User: Which surface of the target does this binder cover? The target is a type II toxin-antitoxin system RelE/ParE family toxin from Verrucomicrobiota, possibly a single domain of it.

Target sequence: MNGWQFVVHQHALETIDHLRLSDRRQIRAALLRLIEDPWQIPDAEIRPPNDRIYLVKNVRSLRVIYWLDAFAREVYIVRVDCPK

Starting 81-residue minibinder: QSILEKARQGNLTKKEVIEVMVEVLEEIIQKIKSKEELRKKAKNIIKQKMIAIKNYKFNLKKEDLKEIREKLKEVIKKYLQ

Predicted structure:
């Protein structure tokens, strides 16, 4: 009843599928921690004009971009950035 | 029409937004094991709830947002003493 769940956008899922196994395990662990404590302090915020405020969680060299839907109790994973 | 459907349409009133956010806040407080932990987390909890409200683009004025923030602070204060 009080559970949060994550929803992974297709672009993020495709990125995750192409990660090395060790990175994919770290991303999965980070997502589980996000649904256990969705309101944790993010590492950064992205505030595009006329759009949602997105939150960033750094996972090693990767960045998980997400936002919280408090009304649906969902952590929306929008993108996983693989810098270089 | 459910609260979620109204939220997605941008059709929640200030009162309904407060009710949902207080409910979610109280659920968080139930999981916090001590008043000290709640004190440490309170500022961020309120900040993240205000971000979540802003992400829905409700038709809320600046004064409405201030009122919601103060209500959330009042709820936390009640649990702290």
């Amino acid at each position: 009843m009080n559970g949060w769940q994550f929803v992974v956008h297709q672009h993020a899922l495709e990125t995750i599928d192409h990660l090395r196994l060790s990175d994919r395990r770290q991303i999965r662990a980070a997502l589980l921690r996000l649904i256990e404590d969705p309101w944790q302090i993010p590492d950064a915020e992205i505030r595009p004009p006329n759009d949602r405020i997105y939150l960033v969680k750094n996972v090693r060299s990767l960045r998980v971009i997400y936002w919280l839907d408090a009304f649906a109790r969902e952590v929306y994973i929008v993108r996983v950035d693989c810098p270089k | 029409q459910s609260i979620l459907e109204k939220a997605r349409q941008g059709n929640l009133t200030k009162k309904e937004v407060i009710e949902v956010m207080v409910e979610v806040l109280e659920e968080i407080i139930q999981k916090i094991k001590s008043k000290e932990e709640l004190r440490k987390k309170a500022k961020n909890i309120i900040k993240q709830k205000m971000i979540a409200i802003k992400n829905y683009k409700f038709n809320l004025k600046k004064e409405d947002l201030k009122e919601i923030r103060e209500k959330l602070k009042e709820v936390i204060k009640k649990y702290l003493q």

Reply: It covers the target's loop residues W39, I41, R52, I53, A70 and F71, along with strand residues such as E45 and R73. Every structure and binding effect described here is computed, not measured.

User: The first trial is Q48M, in binder helix 3. What does it do to affinity?

Reply: It leaves predicted affinity about the same. Glutamine rests against target W39, and methionine also reaches P42 and L55, but the wider contact brings no clear gain. The starting design remains the parent sequence, on which the next replacement is made.

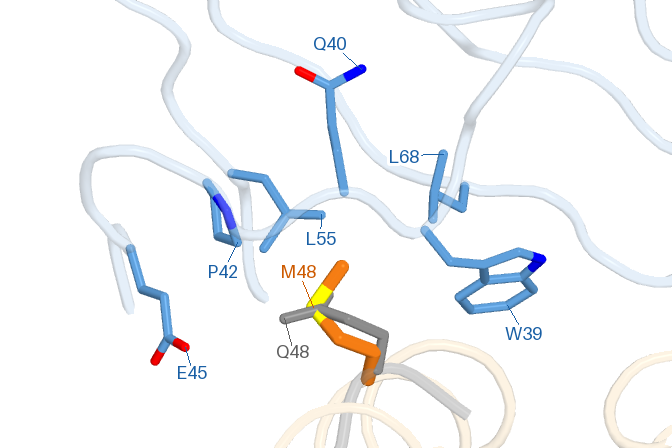
Q48M near target W39, P42 and L55, with the old side chain gray, the new one orange and target residues blue. The close-ups each come from a single predicted structure, whose polar contacts are dashed; a bond that most other predictions lack is treated as absent in the text.

User: Does M21I, in helix 2, strengthen, weaken or preserve binding?

Reply: Weakens it, by this estimate. Methionine lies against target A70 and F71, while isoleucine yields no reliable pose. Branching near the backbone may fit poorly where a flexible chain does well. M21 stays.

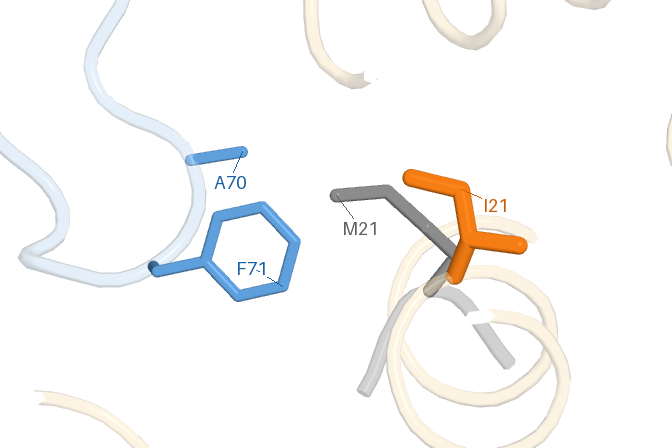
M21I beside target A70 and F71.

User: Can I order Q48L without losing binding?

Reply: Yes, predicted binding improves. Leucine keeps glutamine's contact with target W39 and adds P42 and L55. Methionine reaches these too, so the difference may lie in how leucine's less flexible shape fits this nonpolar patch. Q48L joins the parent sequence.

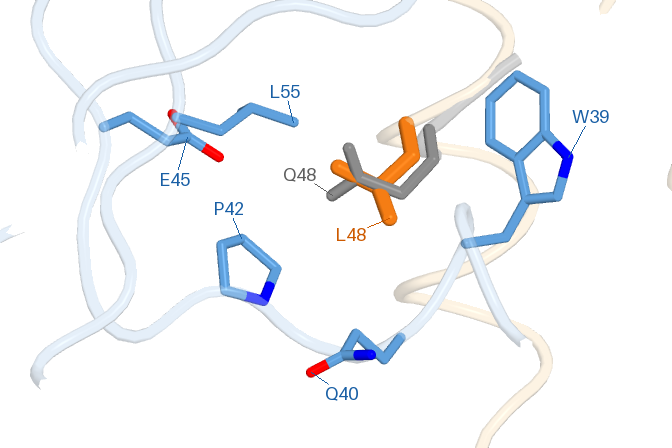
Q48L with target W39, P42 and L55.

User: How does A52L, in helix 3, affect affinity?

Reply: It reduces predicted affinity. Alanine sits against target W39, and with leucine the binder has no dependable placement. There is probably too little room, so A52 stays.

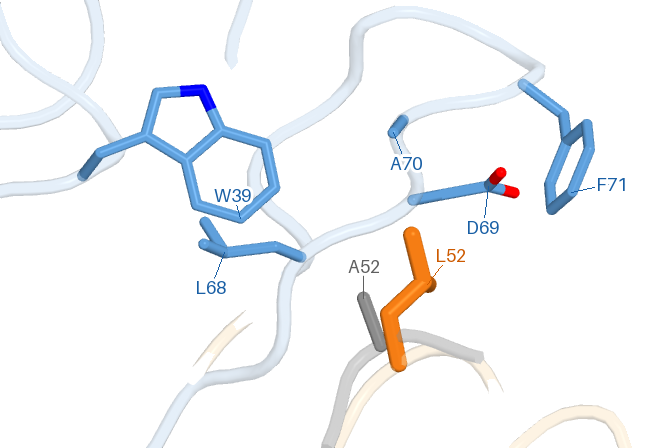
A52L near target W39 and L68 through F71.

User: What is your estimate for A7I, in helix 1?

Reply: Weaker binding, by this estimate. Alanine touches target F71, while isoleucine leaves the pose uncertain, perhaps by crowding the ring. The parent sequence keeps A7.

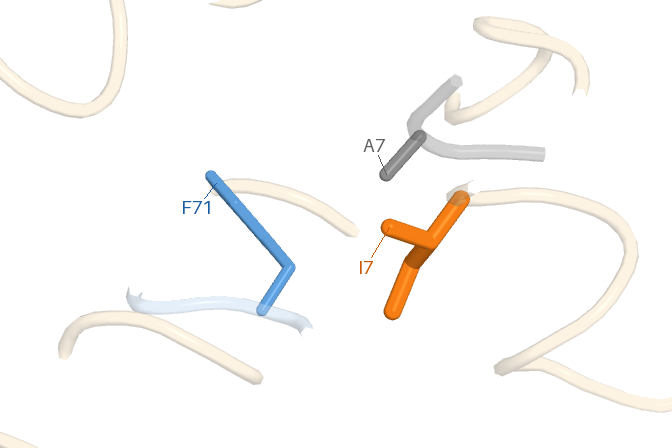
A7I beside target F71.

User: Can I make K49R, in helix 3, without losing binding?

Reply: No, predicted binding drops. Lysine and arginine both lie against target W39, so the contacts don't explain the loss. The replacement is set aside.

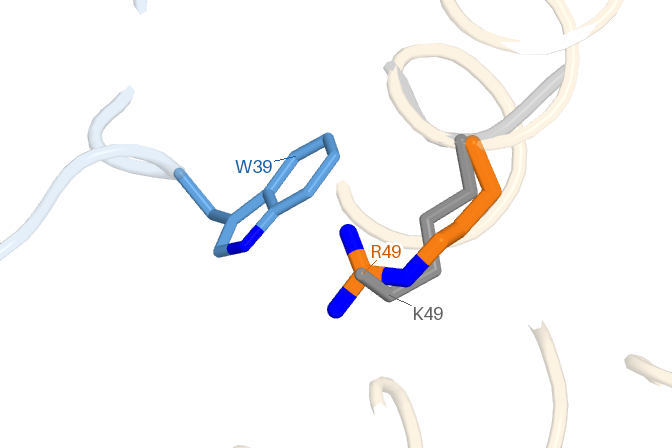
K49R beside target W39.

User: What does Y56A, in helix 3, do to affinity?

Reply: It raises predicted affinity. Tyrosine hydrogen-bonds to target D69 and presses against D69 and F71. Alanine retains only F71, and binder L4 also loses touch with that ring. The contacts don't account for the gain, though removing a bulky group may ease crowding. Y56A is carried forward.

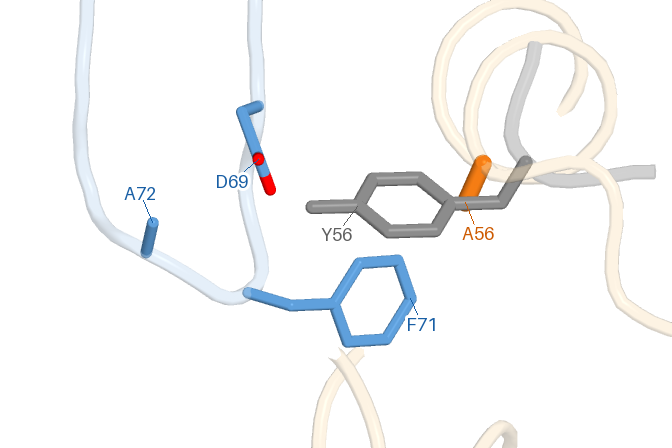
Y56A with target D69, F71 and A72.

User: Does V20F, in helix 2, strengthen, weaken or preserve binding?

Reply: Roughly preserves it, by this estimate. Valine touches target F71, and phenylalanine adds A70. Elsewhere, binder E27 loses its salt bridge to target R73, while binder K47 is no longer near the like-charged target R47. These effects may cancel, and V20 stays.

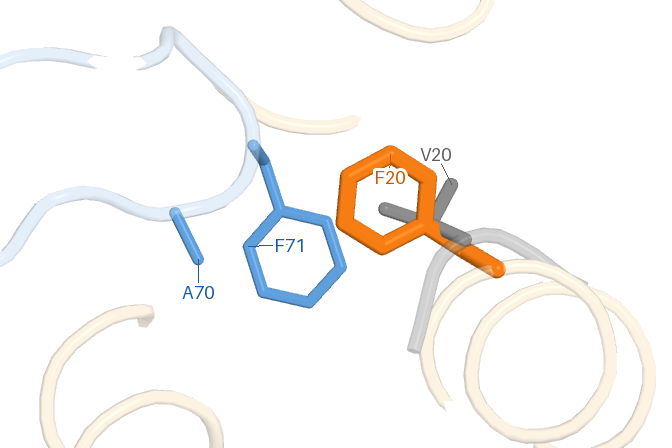
V20F beside target A70 and F71.

User: Can I order R8E, in helix 1, without losing binding?

Reply: No, binding is predicted to fall. Arginine grazes target E74, whereas glutamate makes no lasting contact with the target. A negative charge probably suits that acidic neighbor less well. R8 is retained.

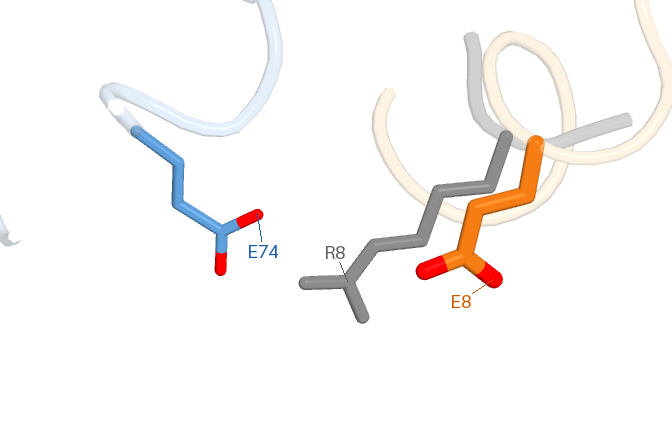
R8E near target E74.

User: How does N55S, in helix 3, change affinity?

Reply: It sharply reduces predicted affinity. Asparagine lies against target R52 and hydrogen-bonds to the backbone of I53. Serine gives no trustworthy pose and may be too short to make that bond. N55 stays.

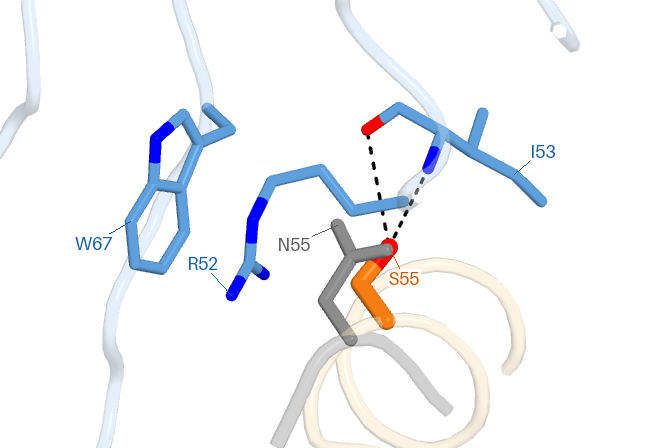
N55S with target R52, I53 and W67.

User: And your estimate for N55W?

Reply: Much weaker binding, by this estimate, with no reliable pose. A large ring probably cannot reproduce the small amide's fit against target R52 and the I53 backbone. The parent sequence is unchanged.

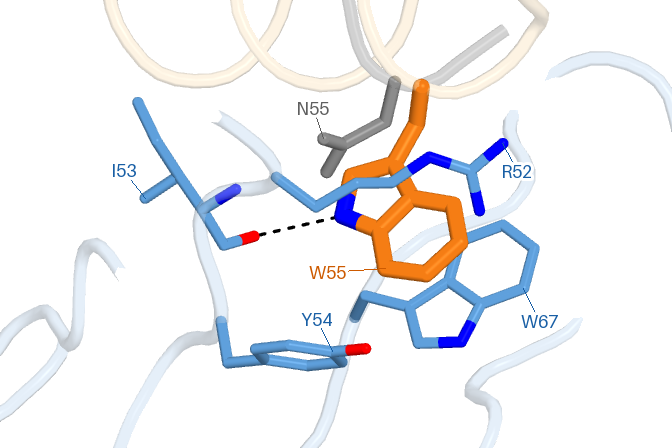
N55W near target R52, I53, Y54 and W67.

User: Can I make K31F, in helix 2, without losing binding?

Reply: No, predicted binding drops. Lysine brushes target N2 and E36, while phenylalanine finds no stable partner. This polar edge may prefer a charged side chain, and K31 stays.

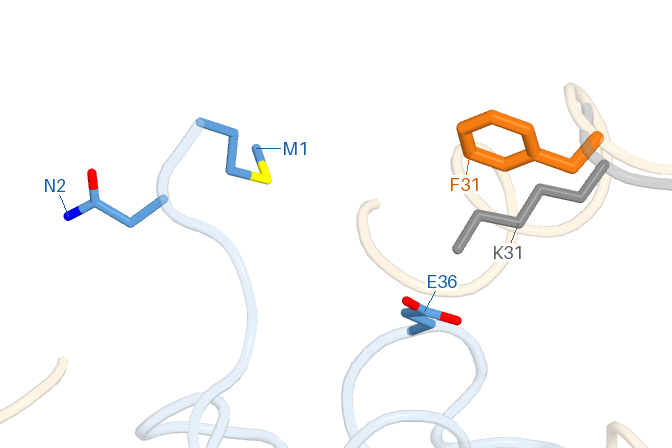
K31F near target M1, N2 and E36.

User: What does N55Q do to affinity?

Reply: It greatly reduces predicted affinity, and the pose is uncertain. Glutamine keeps the amide but adds a carbon. Together with serine and tryptophan, this suggests that the bond to target I53 needs both asparagine's chemistry and its reach. N55 is kept.

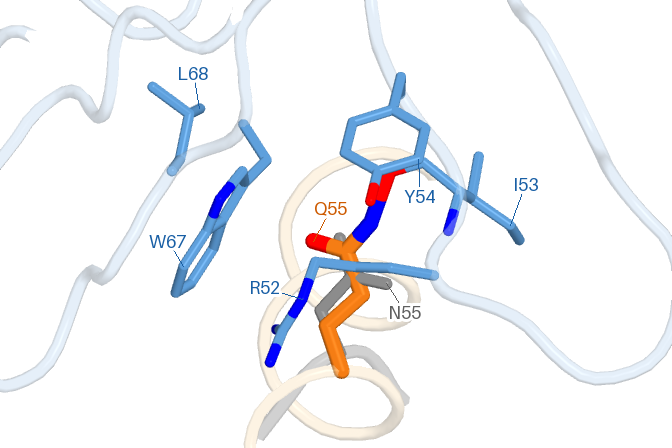
N55Q with target R52, I53, Y54 and W67.

User: Does A52W strengthen, weaken or preserve binding?

Reply: Weakens it greatly, by this estimate. Alanine's contact with target W39 gives way to an unresolved pose. Tryptophan costs more than leucine does, consistent with a tight space, so alanine remains.

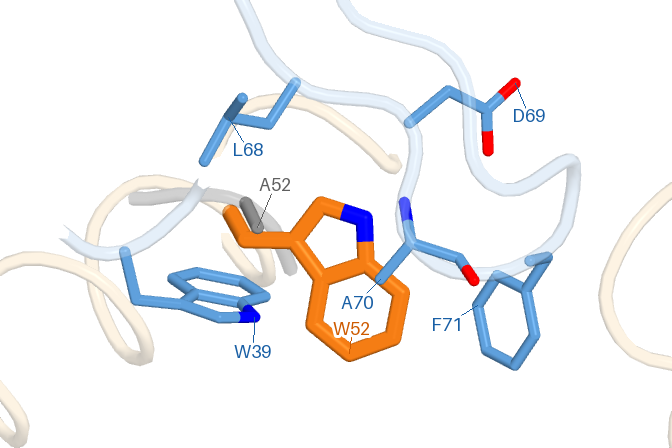
A52W near target W39 and L68 through F71.

User: Can I order K49L without losing binding?

Reply: Yes, predicted binding improves greatly. Leucine contacts target W39, just as lysine does, so the gain involves no new partner. Since arginine fares worse here, an uncharged, hydrophobic side chain plausibly covers the ring better, without the cost of shielding a charge from water. K49L enters the parent sequence.

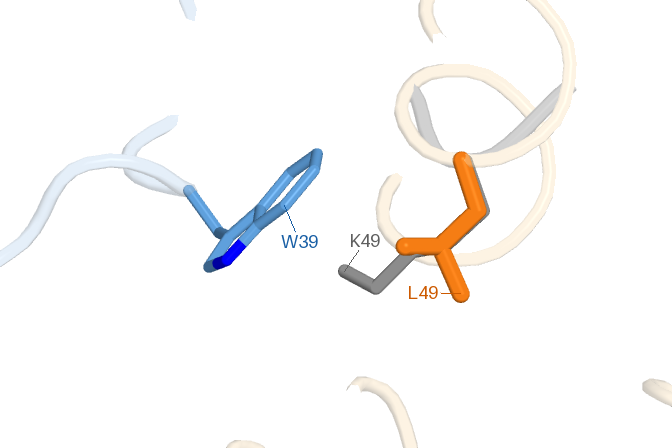
K49L beside target W39.

User: What does M21R do to affinity?

Reply: It sharply reduces predicted affinity. Arginine keeps methionine's contact with target F71 but loses A70. Binder L4 shifts from target A72 to F71, and binder R8 loses the salt bridge it makes to target E74 in the current parent sequence. Binder K54 also takes over from K47 near the like-charged target R47. Given the isoleucine result, this site seems to want a chain that is both flexible and nonpolar. M21 stays.

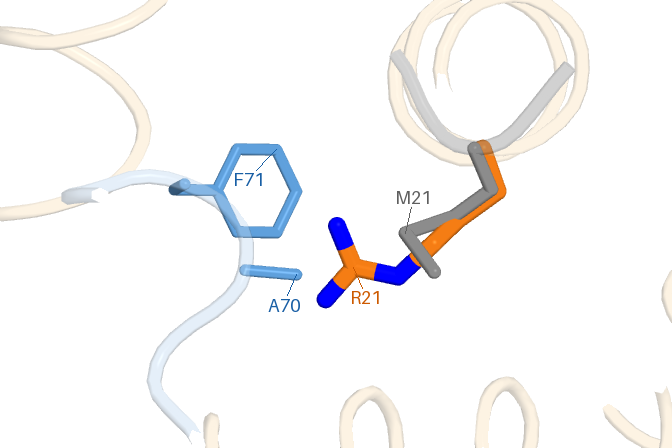
M21R beside target A70 and F71.

User: What is your estimate for K57R, in the loop after helix 3?

Reply: Binding is about preserved, by this estimate. Lysine only skims target D51 and R52, while arginine forms a salt bridge with D51. Water may compete with that pairing, limiting its value. K57 remains.

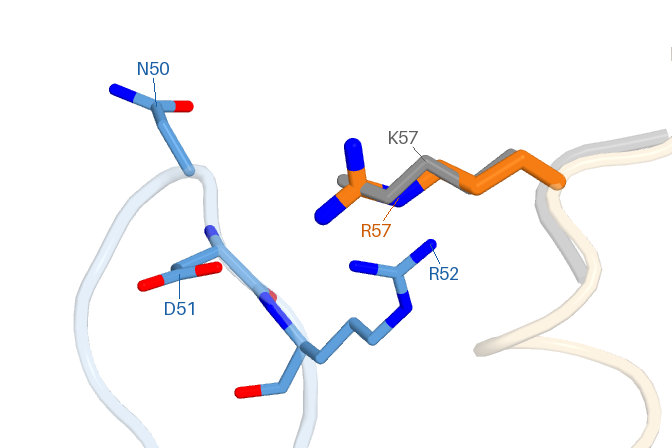
K57R with target N50, D51 and R52.

User: Which design comes out best overall?

Reply: The one carrying Q48L, Y56A and K49L. It is predicted to bind far better than the starting design, and its interface is modelled with confidence.

Final sequence: QSILEKARQGNLTKKEVIEVMVEVLEEIIQKIKSKEELRKKAKNIIKLLMIAIKNAKFNLKKEDLKEIREKLKEVIKKYLQ

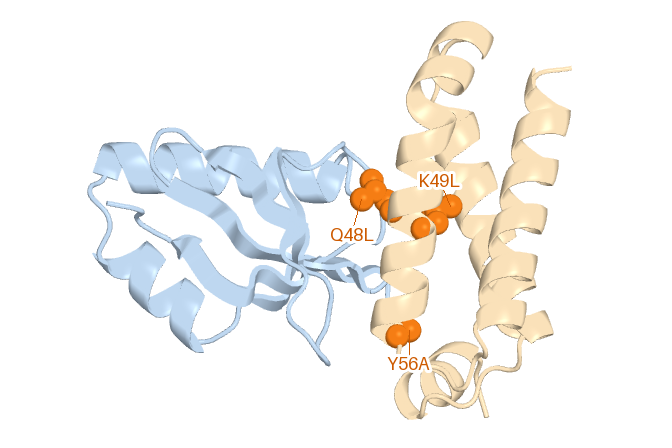
The whole final complex, with the target pale blue, the binder pale orange and side chains that differ from the start as orange spheres.

User: What does this target want from a binder?

Reply: The predictions favor nonpolar cover for two aromatic residues, target W39 and F71. Around W39, they favor leucine at binder positions 48 and 49 and a small alanine at 52, alongside V24 and I28. Around F71, they favor alanine at 7 and 56 and methionine at 21, alongside L12, V20 and F58.

Among polar contacts, they strongly favor binder N55, which bonds to the target's I53 backbone. They also favor keeping binder R8 near target E74 and binder K31 near target E36. Binder E27 and K47 pair with target R73 and E45, though neither is tested by replacement.

They argue against extra bulk at binder positions 7 and 52, a positive charge at 21 or 49, isoleucine at 21, and shortening or enlarging N55. An added contact alone, as with Q48M or K57R, is no assurance of better predicted binding.